Reshaping a nanobody against a bacterial anti-sigma factor antagonist

A phenylalanine on a loop was the landmark of this site on a bacterial anti-sigma factor antagonist. Around it lay other loop residues and helices bearing a mixture of aliphatic, polar and charged side chains.

Target sequence: MEGASVNFEIADHEIDDVTHVIELAGEVDLYTAPEFKDRLVALIDQGKRRLVVDLSRTTFIDSTTLGVLVGGVKRLRPLGGALALVCSDANILKIFEITGLDRVFPIYRTRAEALAAVAETAS

Starting nanobody: QLQLVESGGGLVQAGGSMRLSCAASGSGDIISEGWHRQAPGKQRELVAAIIEDFTNYDDSVKGRFTISRDNTKNTVYLQMNSLKVEDTAVYYCARLVYERGEIVIYWGQGTQVTVSS

Predicted starting complex, target first:
């Protein structure tokens, strides 16, 4: 995607019967977070236990979206599942550091690293 | 031009309680509000944060400290119970906001909390 801004986009990619990637692009805020939440909840209800949320193309994230991510972790924990993030944007990473949310869900620079991590922790 | 004013610090005996307040002036696109602390010779560390309707606590204070918000007063509180000598630090309130598309952290001036044995 070229240019300074990216319209909100959500895509999901099945890796296997328990592992799924949700990719977010553009600005994720109170207007778009409900779609993200519905997708996340539906995947967990369908039996996904190892989730990667890829923020590599995300340019903005607000407190509502952070709440959806925390809700996802809380939903997965009693099921023995795991949620990991992909993010390398320094501004978004600063949000996680200041809020302490980097202790709630692990954050990786690449999708491959995140997928490896959730395979190890969701046993 | 957000300003944060802490109050409520001071001297307290171990096992005691204290409530810190952080009144804010101004507004913005708020990401989170919270408290950090810095003990002598240590780095500033997160104590507690509010993000929307959920709270995040450092493990060392879980079950003893409670962060809360009064939206009508634009004020965030930290209730500290069962205080330990290790809780001695300067406590800073913080507000993380978006301003002009950038993330900005506002800090209060800090309030000293001293826990004596």
């Amino acid at each position: 995607m070229e240019g300074a801004s990216v319209n909100f986009e959500i895509a999901d990619h099945e890796i296997d019967d328990v592992t799924h990637v949700i990719e977010l692009a553009g600005e994720v805020d109170l207007y778009t977070a409900p779609e993200f939440k519905d997708r996340l909840v539906a995947l967990i209800d369908q039996g996904k236990r190892r989730l990667v949320v890829d923020l590599s193309r995300t340019t903005f994230i607000d407190s509502t979206t952070l709440g959806v991510l925390v809700g996802g972790v809380k939903r997965l924990r009693p099921l023995g599942g795991a949620l990991a993030l992909v993010c390398s944007d320094a501004n978004i990473l600063k949000i996680f550091e200041i809020t302490g949310l980097d202790r709630v869900f692990p954050i990786y620079r690449t999708r491959a690293e995140a997928l490896a991590a959730v395979a190890e922790t969701a046993s | 031009q957000l300003q944060l004013v802490e109050s409520g610090g001071g001297l307290v005996q171990a096992g005691g309680s204290m409530r810190l307040s952080c009144a804010a002036s101004g507004s913005g696109d708020i990401i989170s509000e919270g408290w950090h602390r810095q003990a002598p010779g240590k780095q500033r560390e997160l104590v507690a944060a509010i993000i929307e309707d959920f709270t995040n606590y450092d493990d060392s204070v879980k079950g003893r400290f409670t962060i809360s918000r009064d939206n009508t007063k634009n004020t965030v509180y930290l209730q500290m119970n069962s205080l330990k000598v290790e809780d001695t630090a300067v406590y800073y309130c913080a507000r993380l906001v978006y301003e002009r598309g950038e993330i900005v952290i506002y800090w209060g001036q800090g309030t000293q909390v001293t826990v004596s044995s």

Every structure and outcome described here came from computation, and none was measured in an experiment. Residues were numbered sequentially along each chain, without an antibody numbering scheme. Each candidate was built from the best design so far, called the parent sequence, and compared with it.

The first candidate, p.Phe54Leu in CDR2, weakened the modelled interaction and was set aside. The binder's Phe54 had rested against the target's helical Val70 and Leu101. Leucine kept Val70 and reached target Lys74 but lost Leu101, suggesting that the broader ring covered this hydrophobic surface better. A new hydrogen bond from binder His36 to the backbone of target Ile98 did not make up the difference.

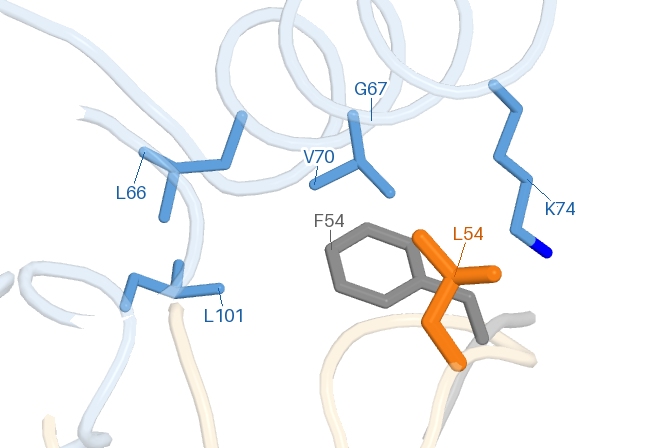
The p.Phe54Leu substitution, old side chain gray and new orange, with target Leu66, Gly67, Val70, Lys74 and Leu101 in blue. Throughout, dashed lines are the polar contacts of just the one model drawn; the text goes by what most predictions agree on, which may be fewer bonds.

With p.Tyr98Arg in CDR3, the modelled interaction got stronger, and this candidate became the parent sequence. Tyrosine had lain against target Phe60 and Ile61 and hydrogen-bonded to the latter's backbone. Arginine gave up Ile61 but stayed on Phe60 and formed a salt bridge with target Glu27, while binder Ile31 and Ile103 also settled against Phe60. Its long stem and positive tip probably suited a spot where an aromatic ring adjoined an acidic loop.

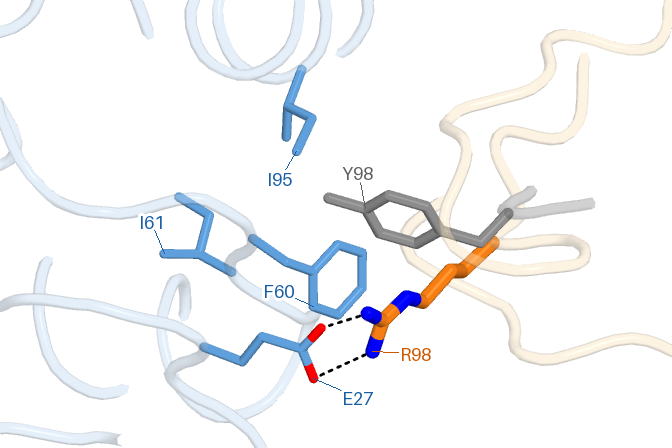
The p.Tyr98Arg substitution with target Glu27, Phe60, Ile61 and Ile95.

The CDR2 substitution p.Asp58Glu was computed to be about neutral and was not kept. Aspartate had formed a salt bridge with target Arg103, which the longer glutamate only grazed. That charge pair therefore seemed to contribute little on balance.

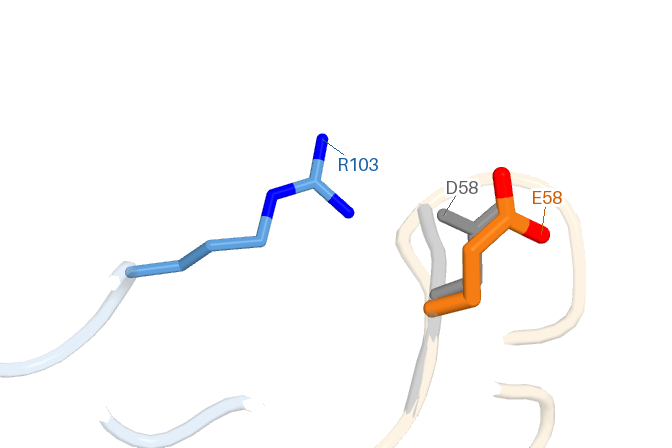
The p.Asp58Glu substitution beside target Arg103.

The pair p.Glu52Thr/p.Arg98Asp was computed to be unfavorable and was dropped. In CDR2, Glu52 had touched target Ser63 and Thr64, with a hydrogen bond to the serine, while binder Arg98 had engaged target Glu27 and Phe60. Neither replacement held a stable contact. Binder Ile31 and Ile103 also left Phe60, and binder Ala49 left target Thr99. A short acid was a plausible mismatch for the acidic loop, although the two effects could not be separated.

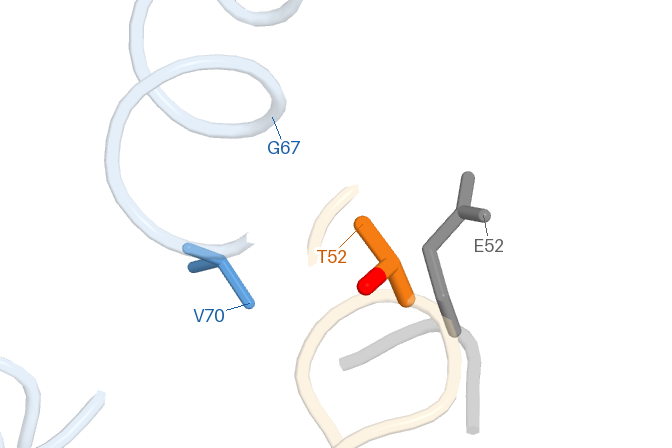
The p.Glu52Thr substitution, with the old binder superimposed on the new pose, and target Gly67 and Val70.

The modelled interaction got weaker with p.Asn56His/p.Ile103Gln, so the parent sequence stood. Asn56 in CDR2 had hydrogen-bonded to the backbones of target Thr99 and Gly100; histidine kept the first bond but merely leaned on Gly100. In CDR3, glutamine touched target Phe60 and Ile95, as isoleucine had. The cost could have come from the missing bond, from a polar amide on a nonpolar surface, or from both.

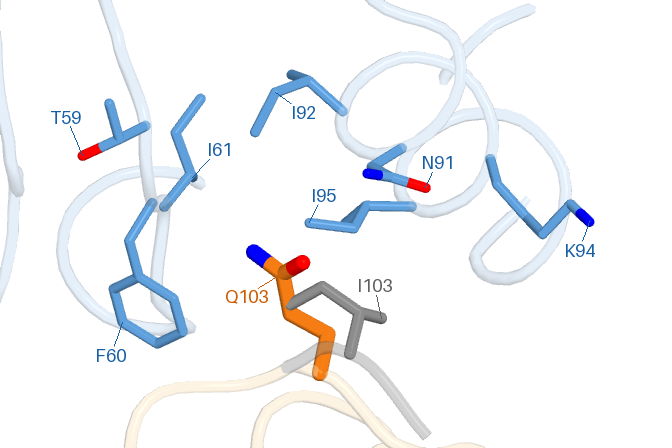
The p.Ile103Gln substitution among target residues including Phe60, Asn91, Lys94 and Ile95.

Next, p.Ile30Thr/p.Phe54Leu was computed to be unfavorable and was discarded. Position 30 in CDR1 only brushed target Ser63 with either side chain. In this parent sequence, Phe54 had covered target Val70, Lys74 and Leu101, whereas leucine reached Val70 alone, and binder Ile31 lost target Phe60. Since leucine at 54 had already fared worse by itself, it was the likelier cause.

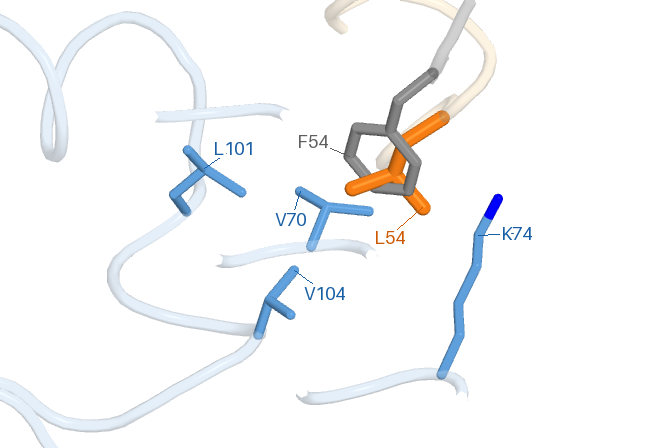
The p.Phe54Leu substitution with target Val70, Lys74, Leu101 and Val104.

The candidate p.Ile30His/p.Phe54Tyr left the modelled interaction much as it was and was not adopted. Histidine remained at the fringe of target Ser63, and tyrosine preserved the contacts with target Val70, Lys74 and Leu101. Set beside the leucine results, this pointed to the aromatic ring as the useful feature at binder position 54.

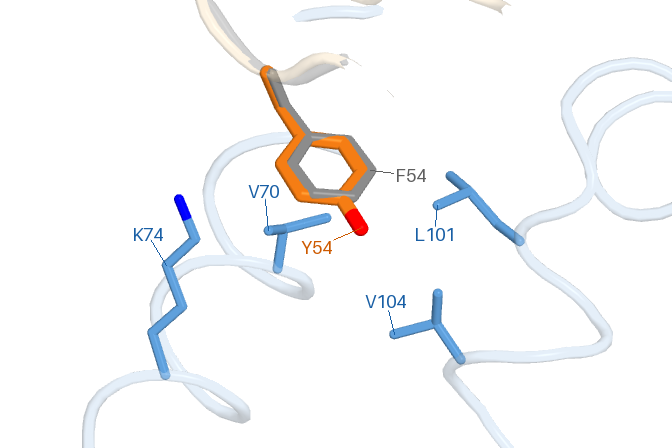
The p.Phe54Tyr substitution with target Val70, Lys74, Leu101 and Val104.

On its own, p.Asn56Tyr made the modelled interaction far weaker and was rejected. Asparagine's hydrogen bonds to the backbone of target Thr99 and Gly100 gave way to a contact with target Val104. Binder Ala49 and Ile51 both lost Thr99, binder Ile31 shifted from target Phe60 to Ser63, and framework Leu46 met Gly100. The bulky ring apparently removed a polar anchor and disturbed the fit well beyond its own position.

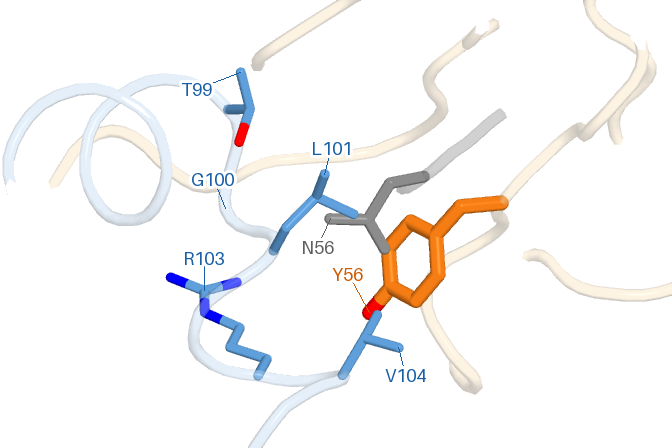
The p.Asn56Tyr substitution with target Thr99, Gly100, Leu101, Arg103 and Val104.

In CDR1, p.Gly28Phe made no appreciable difference to predicted binding, and glycine stayed. Neither residue had a lasting contact with the target, so the added hydrophobic surface found no partner.

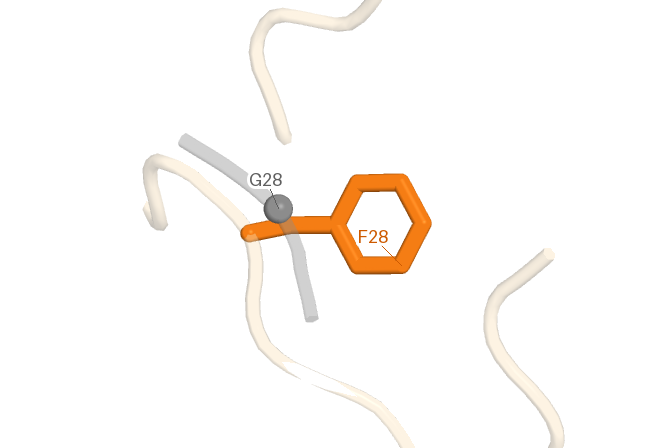
The p.Gly28Phe substitution, with no target residue near enough to draw.

The CDR3 pair p.Ile103Ala/p.Ile105Val was computed to be favorable, and both substitutions entered the parent sequence. Ile103 had touched target Phe60 and Ile95; alanine kept Ile95 and used its backbone to hydrogen-bond with target Asn91 and Lys94. Valine at 105 retained target Ile98 but let go of Lys94. Elsewhere in the binder, the Gly101 backbone bonded to Asn91 and Leu96 gained Ile98, while Ile51 lost target Leu101. Smaller side chains may have let the CDR3 backbone approach the helix, though neither substitution was tested alone.

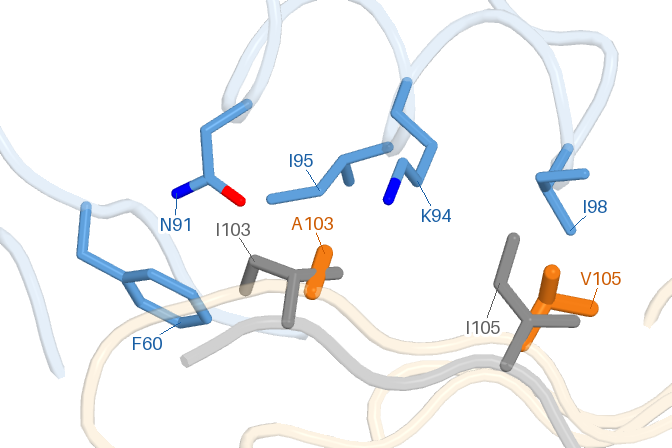
The p.Ile103Ala/p.Ile105Val substitutions with target Phe60, Asn91, Lys94, Ile95 and Ile98.

Predicted binding held roughly level with p.Glu102Lys/p.Ala103Gly, which was not carried forward. Lysine at CDR3 position 102, like glutamate, only skimmed target Phe60 and Asn91. Glycine lost alanine's backbone bonds and its contact with target Ile95, and just brushed Phe60. Binder Gly101 also lost its bond to Asn91, but binder Arg98 gained a salt bridge with target Asp29, so gains and losses may have cancelled.

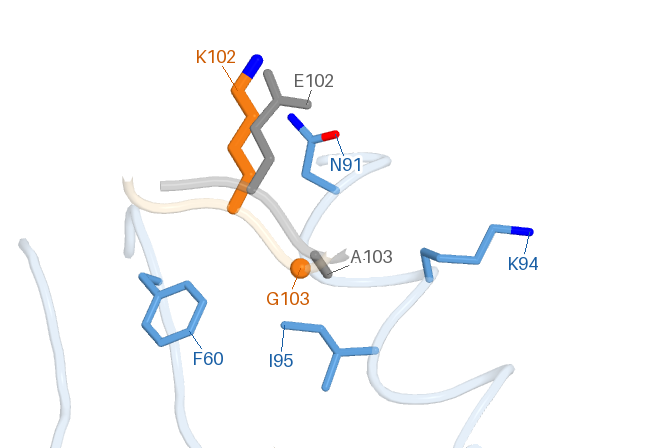
The p.Glu102Lys/p.Ala103Gly substitutions with target Phe60, Asn91, Lys94 and Ile95.

The combination p.Phe54Arg/p.Asn56Val was computed to be highly unfavorable and was abandoned. Binder Phe54 had spread over target Leu66, Gly67, Val70 and Leu101, while Asn56 had bonded to the target backbone and touched Leu101. The candidate could not be placed reliably on the target, leaving its contacts unknown. Putting a charge on a hydrophobic patch while removing a hydrogen-bonding amide offered a plausible explanation.

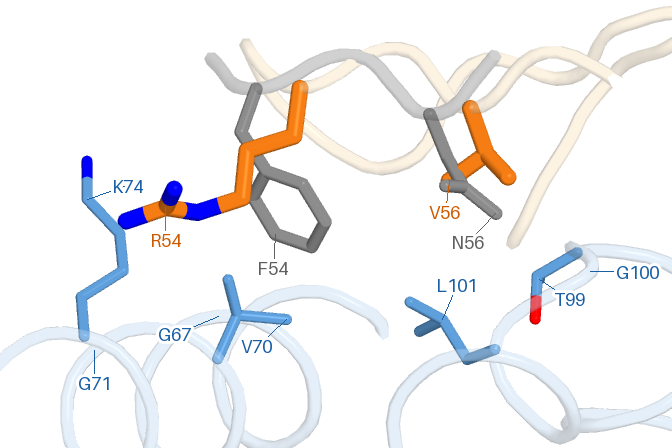
The p.Phe54Arg/p.Asn56Val substitutions with target residues including Val70, Lys74, Thr99 and Leu101.

With p.Ser32Lys/p.Ala49Ile, the modelled interaction became much weaker, and the parent sequence was retained. Ser32 in CDR1 had scarcely reached target Thr99, and Ala49 in CDR2 had sat against it. Larger residues might have crowded that threonine, but no trustworthy arrangement of the complex emerged to confirm this.

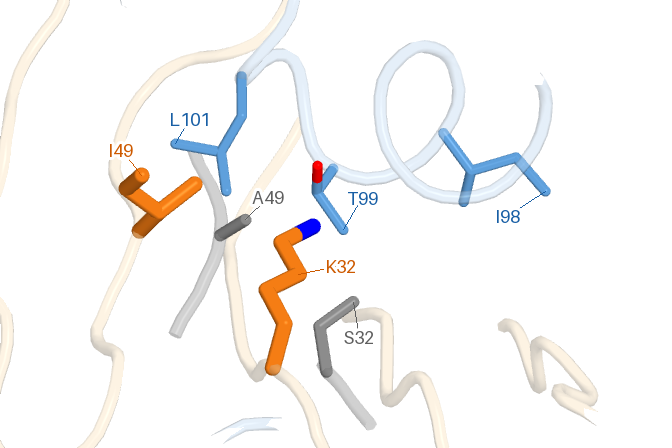
The p.Ser32Lys/p.Ala49Ile substitutions with target Ile98, Thr99 and Leu101.

The candidate p.Asn56Ser/p.Leu96Trp sharply weakened the modelled interaction and went no further. Binder Asn56 had held the backbone of target Thr99 and Gly100, and Leu96 in CDR3 had nestled against target Ile95 and Ile98. Serine may have been too short and tryptophan too large, but the binding geometry was too uncertain to show either effect.

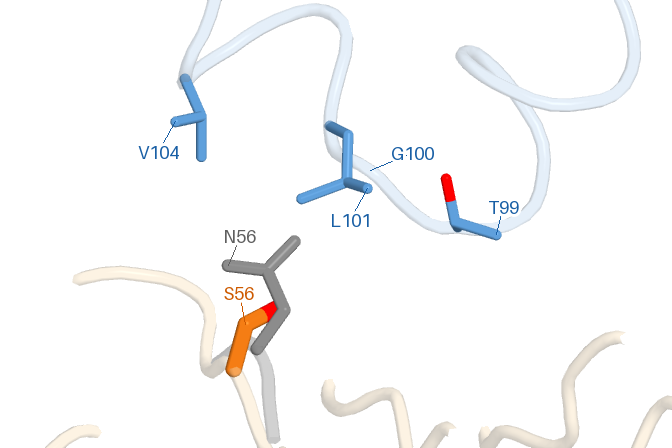
The p.Asn56Ser substitution, superimposed on the earlier design's pose, with target Thr99, Gly100, Leu101 and Val104.

The pair p.Glu52Gly/p.Glu102Arg strengthened the modelled interaction and gave the new parent sequence. Glycine surrendered glutamate's hydrogen bonds and packing with target Ser63 and Thr64, and position 102 still only grazed target Phe60 and Asn91, so direct contacts did not explain the gain. Elsewhere, binder Arg98 added a salt bridge to target Asp29, binder Ile51 regained target Leu101, and framework Leu46 reached target Gly100. Binder Ala49 loosened from target Thr99, and binder Gly101 lost its bond to Asn91. Removing two acids and adding a base may have suited the acidic target loops.

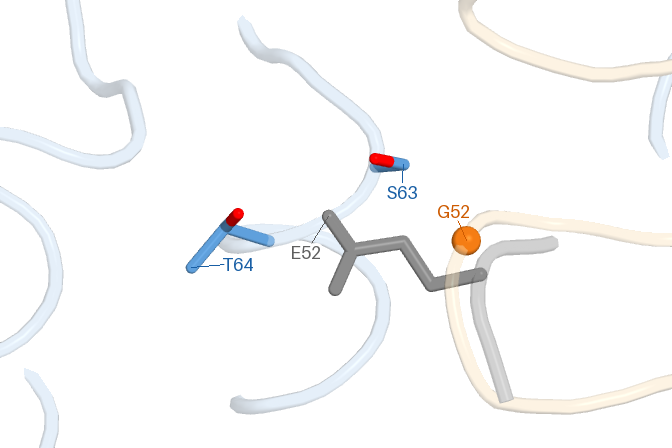
The p.Glu52Gly substitution beside target Ser63 and Thr64.

The substitutions p.Ala49Gly/p.Arg98Glu were computed to be strongly unfavorable and were not kept. Glycine lost alanine's faint contact with target Thr99. Glutamate still lay on target Phe60, but the salt bridges to target Glu27 and Asp29 were replaced by a negative charge close to Glu27. In the framework, His36 lost its packing against target Ile98, and Leu46 left target Thr99 and Gly100. Repulsion was a likely contributor, consistent with the earlier aspartate, although neither acid was tried alone.

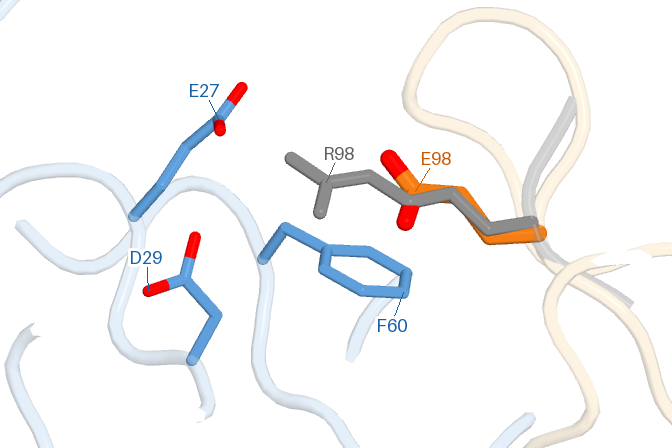
The p.Arg98Glu substitution with target Glu27, Asp29 and Phe60.

In CDR1, p.Ile31Trp left the modelled interaction far weaker, so isoleucine stayed. Isoleucine had touched only target Phe60, whereas tryptophan also reached target Asp62, Ser63, Leu66 and Ile95. Meanwhile binder Arg98 lost its bridge to target Asp29, binder Ala103 its bond to target Lys94, and binder Asn56 its contact with target Leu101. The large ring seemingly won its wider footprint at the expense of better-placed interactions.

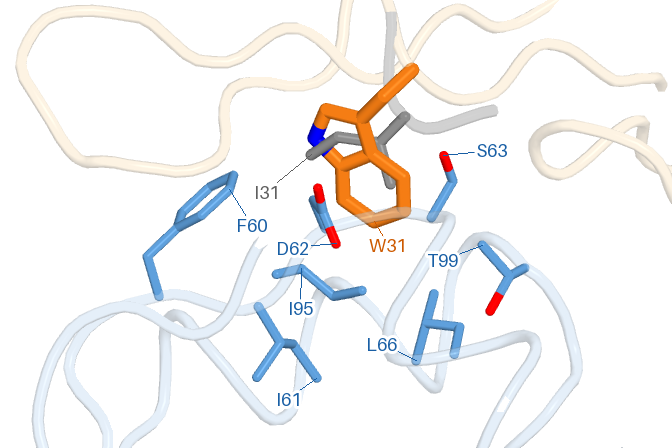
The p.Ile31Trp substitution with target residues including Phe60, Asp62, Ser63, Leu66 and Ile95.

The computed effect of p.Thr55Leu in CDR2 was negligible, and the parent sequence stood. Despite lying between two interface residues, neither side chain engaged the target steadily. Binder Asn56 lost its contact with target Leu101 at no evident cost.

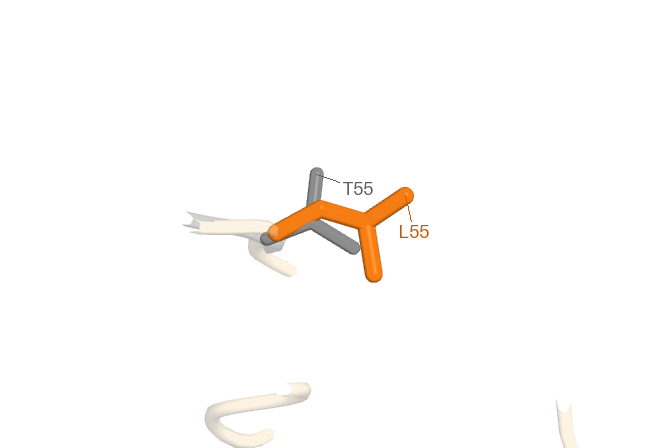
The p.Thr55Leu substitution, with no target residue within drawing range.

With p.Glu99Asp in CDR3, the modelled interaction was essentially unchanged, and glutamate was retained. The swap preserved the charge at a position where neither acid made a persistent target contact.

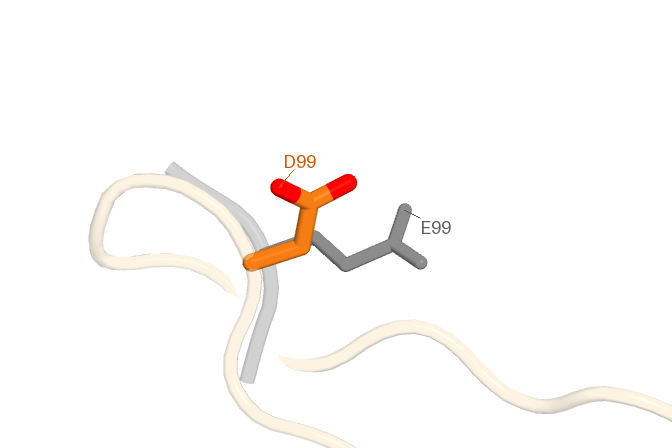
The p.Glu99Asp substitution, with no target residue close enough to appear.

The best design overall carried p.Glu52Gly/p.Tyr98Arg/p.Glu102Arg/p.Ile103Ala/p.Ile105Val. Its modelled interaction was far stronger than that of the starting nanobody, and its interface was predicted with confidence.

Final sequence: QLQLVESGGGLVQAGGSMRLSCAASGSGDIISEGWHRQAPGKQRELVAAIIGDFTNYDDSVKGRFTISRDNTKNTVYLQMNSLKVEDTAVYYCARLVRERGRAVVYWGQGTQVTVSS

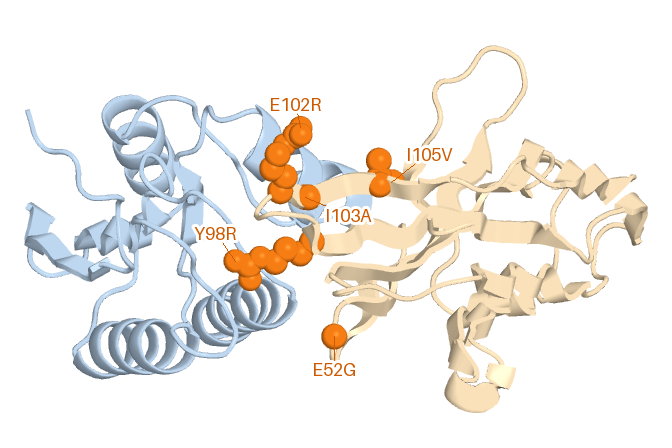
The whole final complex, target pale blue and binder pale orange, with side chains that differ from the start as orange spheres.

Taken together, the predictions favored three main anchors on the binder. Arginine at 98 lay on target Phe60 and paired with target Glu27 and Asp29. An aromatic ring at 54 covered the patch around target Val70 and Leu101, and asparagine at 56 bonded to the backbone of target Thr99 and Gly100. Around these, the binder's aliphatic Ile31, Ile51 and Leu96 and framework His36, Leu46 and Trp107 filled out the interface. Compact residues at 103 and 105 were favored as a pair, as were glycine at 52 and arginine at 102 in place of acids.

The predictions disfavored leucine at binder position 54 and bulky rings at 31 or 56, along with every combination that put an acid at 98, replaced Asn56, or enlarged 32 and 49. Changes at 28, 55, 58 and 99 brought no computed benefit. In these models, the target preferred positive charge beside its acidic loop, an amide for its accessible backbone, and hydrophobic side chains sized to fit its helices.